Design review: a minibinder for muconolactone Delta-isomerase

The target is muconolactone Delta-isomerase from Actinomycetes: MLFIARMTVEFSESLSPEEIREYQQREKAYSAALQEKGIMKAIWRVAGQYSNYSIYNVRDHDHLHEIMTGFPMFQYMDIKIEPLSRHPNALHYYFQE

The starting design is a helical minibinder of 75 residues: NNDEEREREERVALAASELGKALRRLDEAEARGAPPEEIRRLRNLIRQLIAVIKDEARDPRDREAAERIWKRLFG

In silico complex, binder last:
């Protein structure tokens, strides 16, 4: 099942640069693991913002919930999620073909 | 020396370039009285860029410059 997420990160103003960097390093490792497992299919920076669009291939909604809540930065994230289906105008499928 | 060191240098260079742009955008936004949400977004972007530079820059002068910006804006 494919989903697109828009994630916006806003750290608490009480966090030090060192604390922010620790979250960033854990987040990078988590994201890399999801990509290696074929769960995170794509990720892009929203230009000029600390935000991303990312695409996920998960088994079901419970798996999606586990992936989303497992992000190290989850408590500082606003996540908007939309389900995706096949589009009849696609010349090929970009991920699961 | 190796791909990891080159990648680190590239990350620092990118973060420094983006920091310069974000600082100019913040100055411009403040001068025109931009909405608080736009100011918060720019400040949040700057915070995370400084964190990268402070952790990964090899030159202590670059880390110190990033620290001075942090103190001016968030300290």

The site on the target runs from strand residue V9 through a loop (E10 to S16) into a helix carrying P17, E18, I20, R21, Q24, Q25 and K28, with Y50 on a separate loop. The binder meets it mainly with helix 2, joined by W70 from helix 3. All structures and binding effects described here are computed predictions, and none is measured. Every swap is in the binder, and each variant is compared with the current lead, which at first is the starting design.

Variant 1. R40W+D55A is far inferior by the score, and no reliable complex is predicted. In the starting design, R40 on helix 2 only grazes target E10, whereas D55, further along, lies against target R21, forms a salt bridge with it and hydrogen bonds to target Q25. Alanine can make neither polar interaction, a plausible cause, though the bulky tryptophan may also contribute.

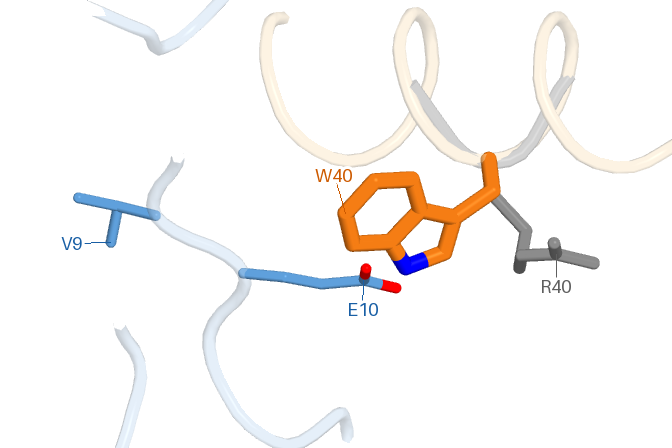
R40W overlaid on the earlier design's pose near target V9 and E10, with the old side chain gray, the new one orange and target residues blue. In every panel, a dashed line is a polar contact in that particular model; the discussion ignores those that don't recur across predictions.

Variant 2. R40I+N44L leaves the design far inferior by the score, without a dependable pose. Besides the light touch of R40, it replaces N44, which rests on target E10 and hydrogen bonds to the backbone of target V9. A leucine side chain has no polar group to offer that backbone, but the two swaps cannot be judged separately.

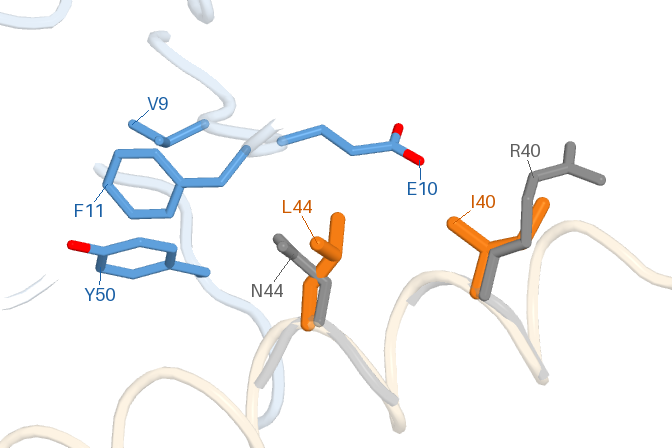
N44L and R40I overlaid on the earlier design's pose, with target V9, E10, F11 and Y50.

Variant 3. V52I is about level by the score. Valine and isoleucine at this helix 2 position both just brush target R21 and Q24, so the extra carbon seems to find little to do. Elsewhere, binder L45 loses its contact with target G48. The starting design remains the current lead.

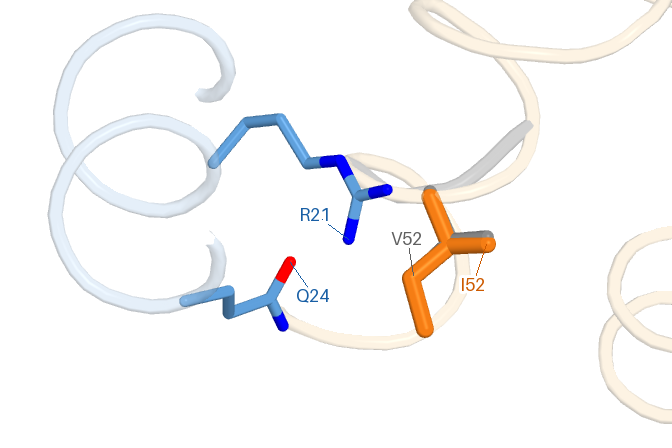
V52I beside target R21 and Q24.

Variant 4. L45V is superior by the score and becomes the current lead. The leucine on helix 2 lay against target G48, while the shorter valine lightly touches target Y50. Binder Q48 gains a hydrogen bond to the backbone of target V9 and packing against target F11, giving up a hydrogen bond to target Q24. Binder N44 releases the V9 backbone, and binder R41 leaves target Q49. The smaller side chain may let the helix settle differently against the target's strand and loop.

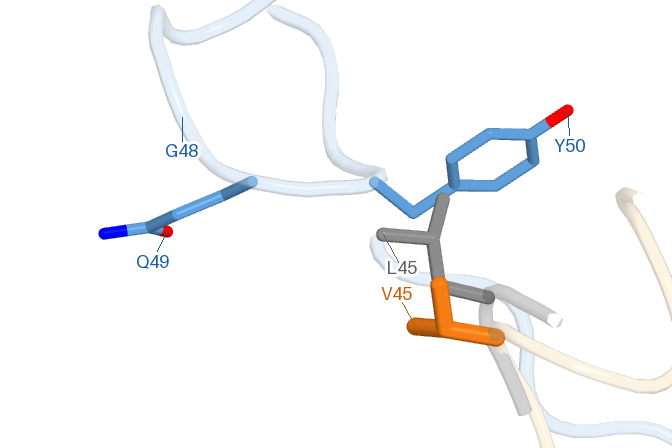
L45V with target G48, Q49 and Y50.

Variant 5. With R43I+K54N, the design is far inferior by the score and its placement is uncertain. Both positions are on helix 2. R43 has no persistent target contact in the current lead, but K54 lies on target P17 and pairs with target E18. Asparagine is too short and too neutral to reproduce that, and the branched isoleucine suits a helix less well than arginine, so either swap could matter.

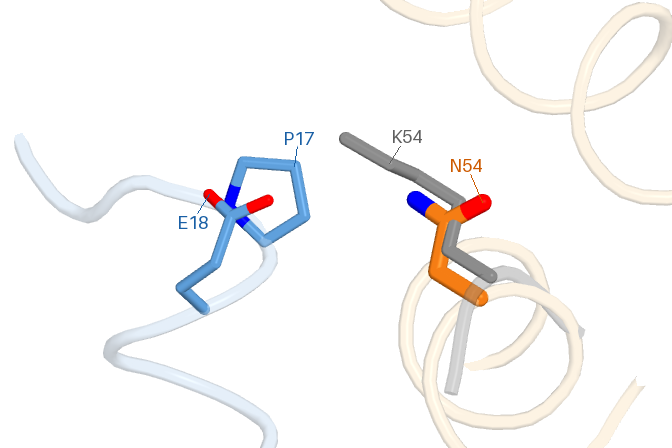
K54N overlaid on the earlier design's pose, next to target P17 and E18.

Variant 6. R47G+Q48F is far inferior by the score, with no trustworthy pose. In the middle of helix 2, R47 rests on target E13 and hydrogen bonds to its backbone. Q48 hydrogen bonds to the backbone of target V9, contacts target F11 and Y50, and bonds through its own backbone to target Q24. Glycine removes a side chain and tends to loosen a helix, while phenylalanine replaces a polar amide with a bulky ring. Their shares of the loss are unknown.

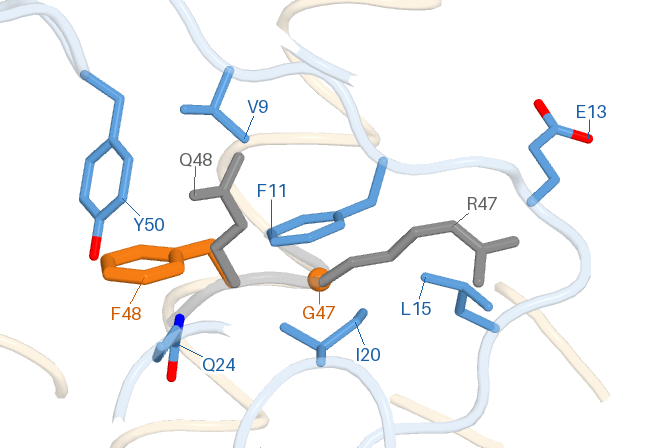
Q48F and R47G overlaid on the earlier design's pose, among target V9, F11, E13, L15, I20, Q24 and Y50.

Variant 7. R25E proves superior by the score and joins L45V in the current lead. The arginine, on helix 1, only skimmed target G48, and the glutamate has no lasting target contact. The contacts do not explain the gain, although a better charge balance on this arginine-rich binder is one possibility.

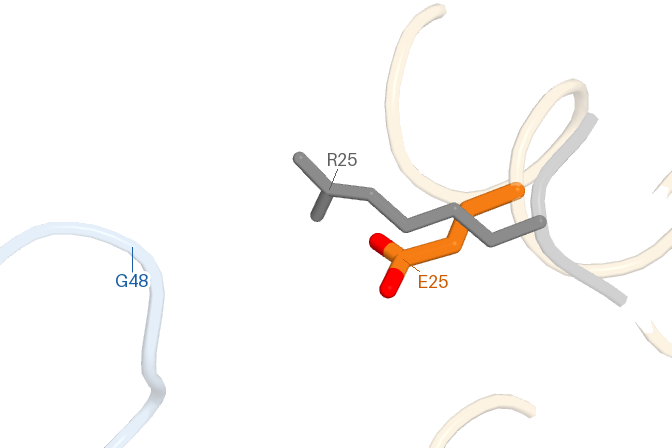
R25E near target G48.

Variant 8. N44E+Q48L yields a design far inferior by the score, for which no binding mode is reliably predicted. In the current lead, N44 lies on target E10 and hydrogen bonds to the backbone of target F11, while Q48 bonds to the backbone of target V9. Neither new side chain can donate a hydrogen bond, and glutamate also brings a negative charge beside E10. The pair of amides probably matters, though this variant cannot say which matters more.

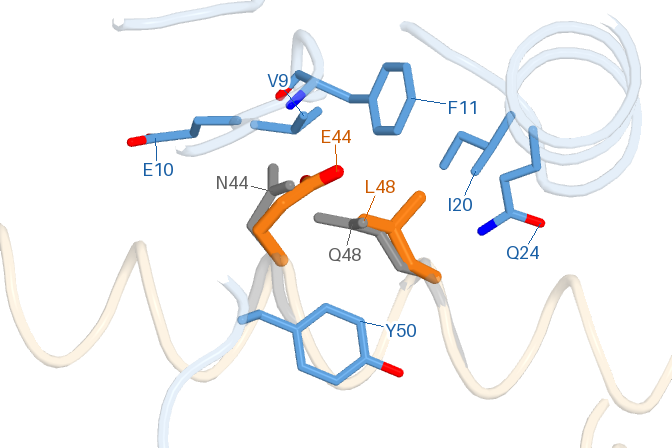
Q48L and N44E overlaid on the earlier design's pose, with target V9, E10, F11, I20, Q24 and Y50.

Variant 9. V45F+A51D is far inferior by the score and has no well-defined pose. V45 now sits against target Y50, and A51, further along helix 2, nestles among target P17, I20 and R21. Phenylalanine adds bulk where shortening had helped, and aspartate pushes a charge into a close, largely nonpolar contact. Either could disrupt the fit.

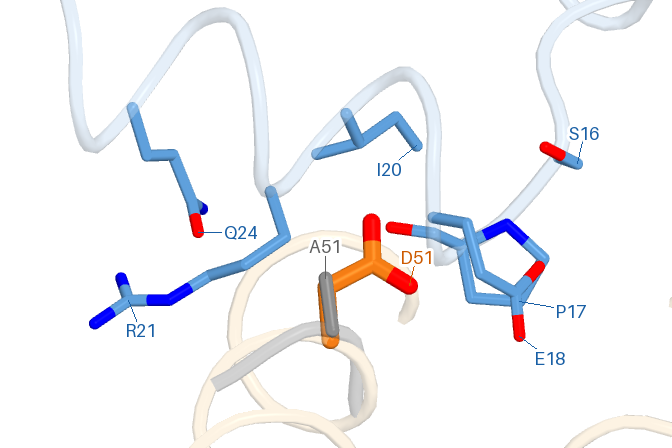
A51D overlaid on the earlier design's pose, facing target S16, P17, E18, I20, R21 and Q24.

Variant 10. By the score, E56G is far inferior. The glutamate on helix 2 lies against target R21 and forms a salt bridge with it, whereas glycine makes no stable contact. Neighbouring binder D55 also loses its hydrogen bond to target Q25. As the only swap, it shows that position 56 matters to the prediction, probably through charge pairing, though glycine may also fray the helix.

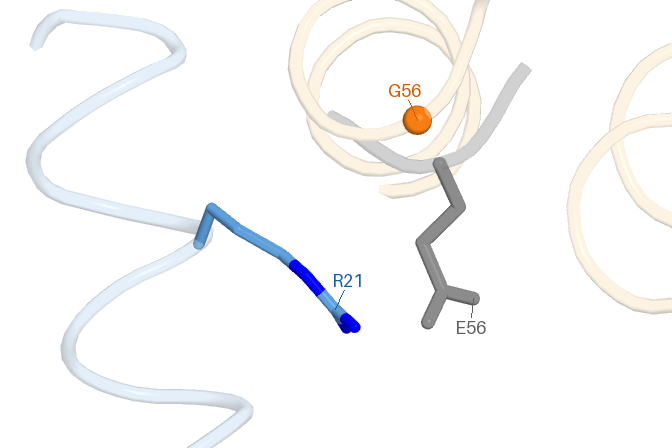
E56G beside target R21.

Variant 11. R47M+V52I is far superior by the score, and both swaps pass into the current lead. R47 had been left resting only on target E13, and methionine keeps that contact while reaching target I20. I52, like valine, just skims target R21 and Q24. Around them, binder R43 gains a salt bridge with target E13, N44 packs against target F11, and W70 extends to target I20. Binder E56 stops packing against target R21 but keeps its salt bridge. Since V52I alone made little difference on an earlier lead, methionine is the likelier cause, its flexible nonpolar chain suiting the surface around I20.

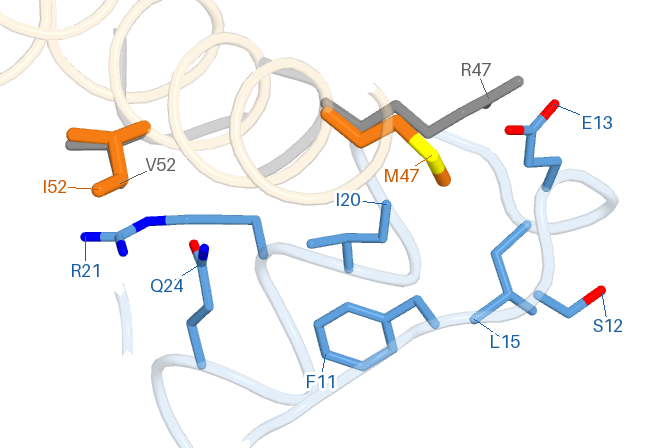
R47M and V52I with target F11, S12, E13, L15, I20, R21 and Q24.

Variant 12. R40E+E56K comes out far inferior by the score, and the complex is no longer predicted with confidence. In the current lead, R40 forms a salt bridge with target E10, as E56 does with target R21. Each reversal sets like charges together, so repulsion at either end of this stretch of helix 2 is a reasonable explanation.

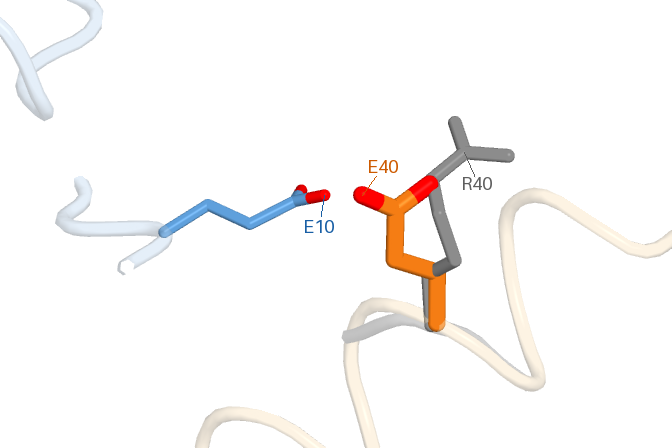
R40E overlaid on the earlier design's pose, next to target E10.

Variant 13. R43H is far inferior by the score, leaving the binder without a reliable placement. The arginine now forms a salt bridge with target E13. Histidine is shorter and mostly uncharged at neutral pH, so it probably cannot maintain that pairing.

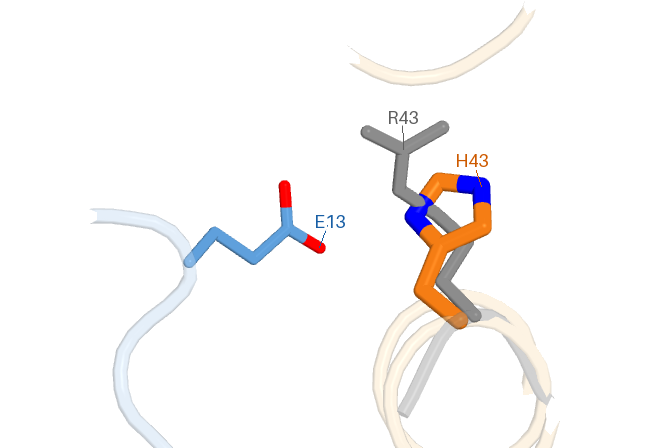
R43H overlaid on the earlier design's pose, near target E13.

Variant 14. N44Y makes the design far inferior by the score, with no convincing pose. The asparagine fits against target E10 and F11 and hydrogen bonds to the F11 backbone. Tyrosine carries its polar group much further out, on a large ring. This single swap suggests a need for a compact hydrogen bond partner, consistent with the earlier variants containing leucine or glutamate here.

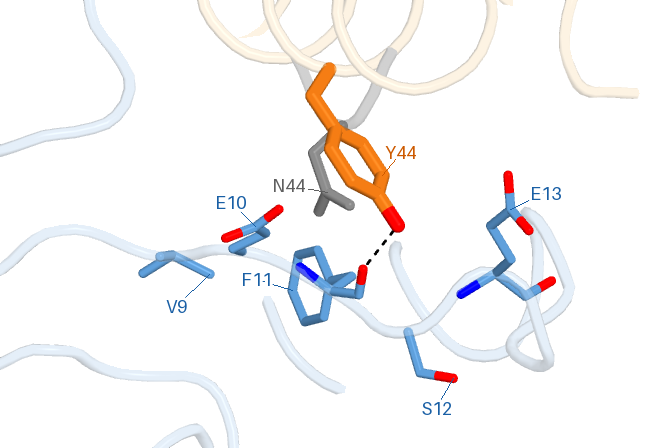
N44Y with target V9, E10, F11, S12 and E13.

Variant 15. For A51K+W70H, the result is far inferior by the score and the pose is unresolved. A51 fits closely against target P17, I20 and R21, while W70 on helix 3 covers target S16, P17 and I20. Lysine would crowd this patch and put a positive charge near R21, and histidine offers less nonpolar surface than tryptophan. Either or both may be responsible.

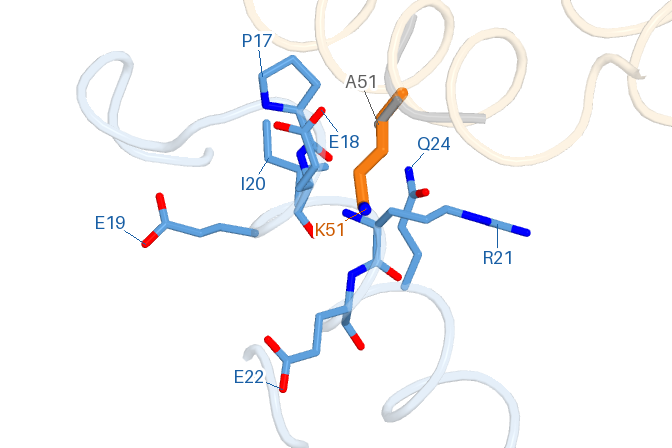
A51K overlaid on the earlier design's pose, with target P17, E18, E19, I20, R21, E22 and Q24.

Variant 16. R43N is far inferior by the score and gives no dependable complex. Asparagine can hydrogen bond, but lacks the reach and charge behind the arginine's salt bridge with target E13. Polarity alone appears insufficient.

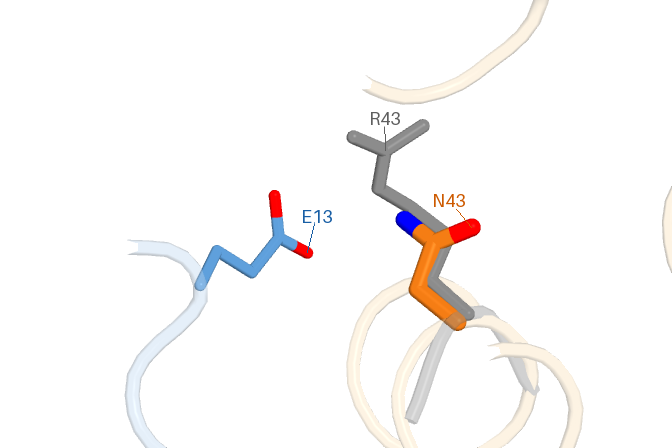
R43N overlaid on the earlier design's pose, beside target E13.

Variant 17. With R43M, the design is far inferior by the score, again lacking a reliable pose. Methionine keeps much of the arginine's length but cannot form its salt bridge with target E13. Together with histidine and asparagine, this points to positive charge as the likely requirement in the current lead.

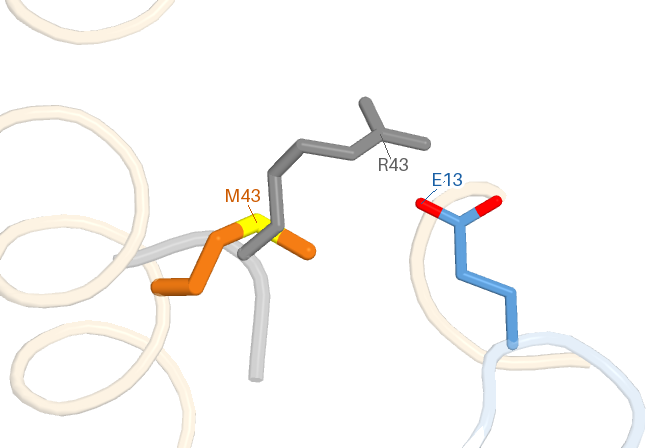
R43M near target E13.

Variant 18. F74Y is far inferior by the score. Both rings, at the end of helix 3, lie against target E13, and the variant adds a contact between binder E18 and target Y50. These contacts do not account for the drop, though the added hydroxyl may be poorly accommodated.

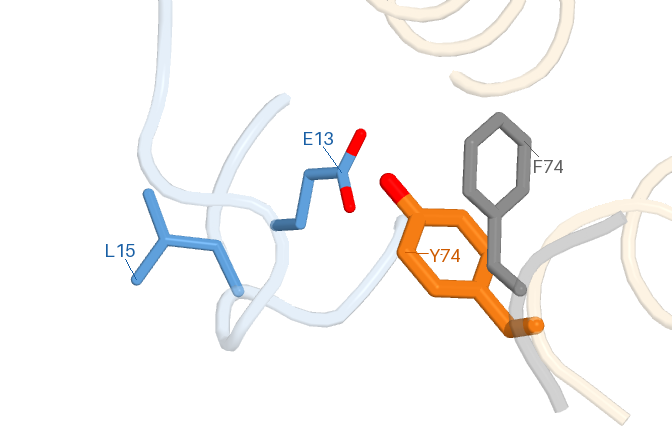
F74Y with target E13 and L15.

The best design is variant 11, which carries R25E+L45V+R47M+V52I. It is far superior to the start by the score, and its interface is predicted with confidence: NNDEEREREERVALAASELGKALRELDEAEARGAPPEEIRRLRNVIMQLIAIIKDEARDPRDREAAERIWKRLFG

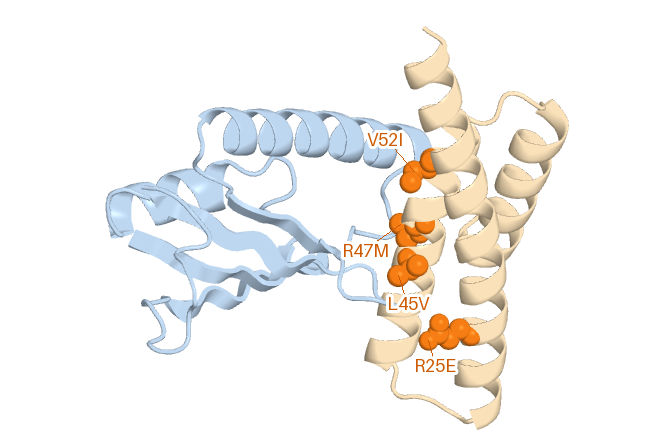
The whole final complex, with the target pale blue, the binder pale orange and side chains that differ from the start as orange spheres.

The predictions favor a binder whose helix 2 matches the target's charges along its length. Binder R40 and R43 pair with target E10 and E13, K54 pairs with target E18, and D55 and E56 pair with target R21. Single swaps support R43 and E56 directly, while the others were changed only in combination. Between these charges, the favored side chains are amides at binder N44 and Q48, which hydrogen bond to the backbone of target F11 and V9.

For packing, the predictions favor a small alanine at binder 51, methionine at 47 and tryptophan at 70 around target P17 and I20, although none of the three was changed alone. Valine is preferred to leucine at binder 45, where it joins binder L49 against target Y50, and phenylalanine is preferred to tyrosine at 74. Binder 52 accepts valine or isoleucine, and glutamate is favored over arginine at 25 despite making no steady contact. The predictions argue against removing or reversing the paired charges, replacing the amides with large or nonpolar groups, putting glycine into helix 2, and adding bulk or charge at position 51.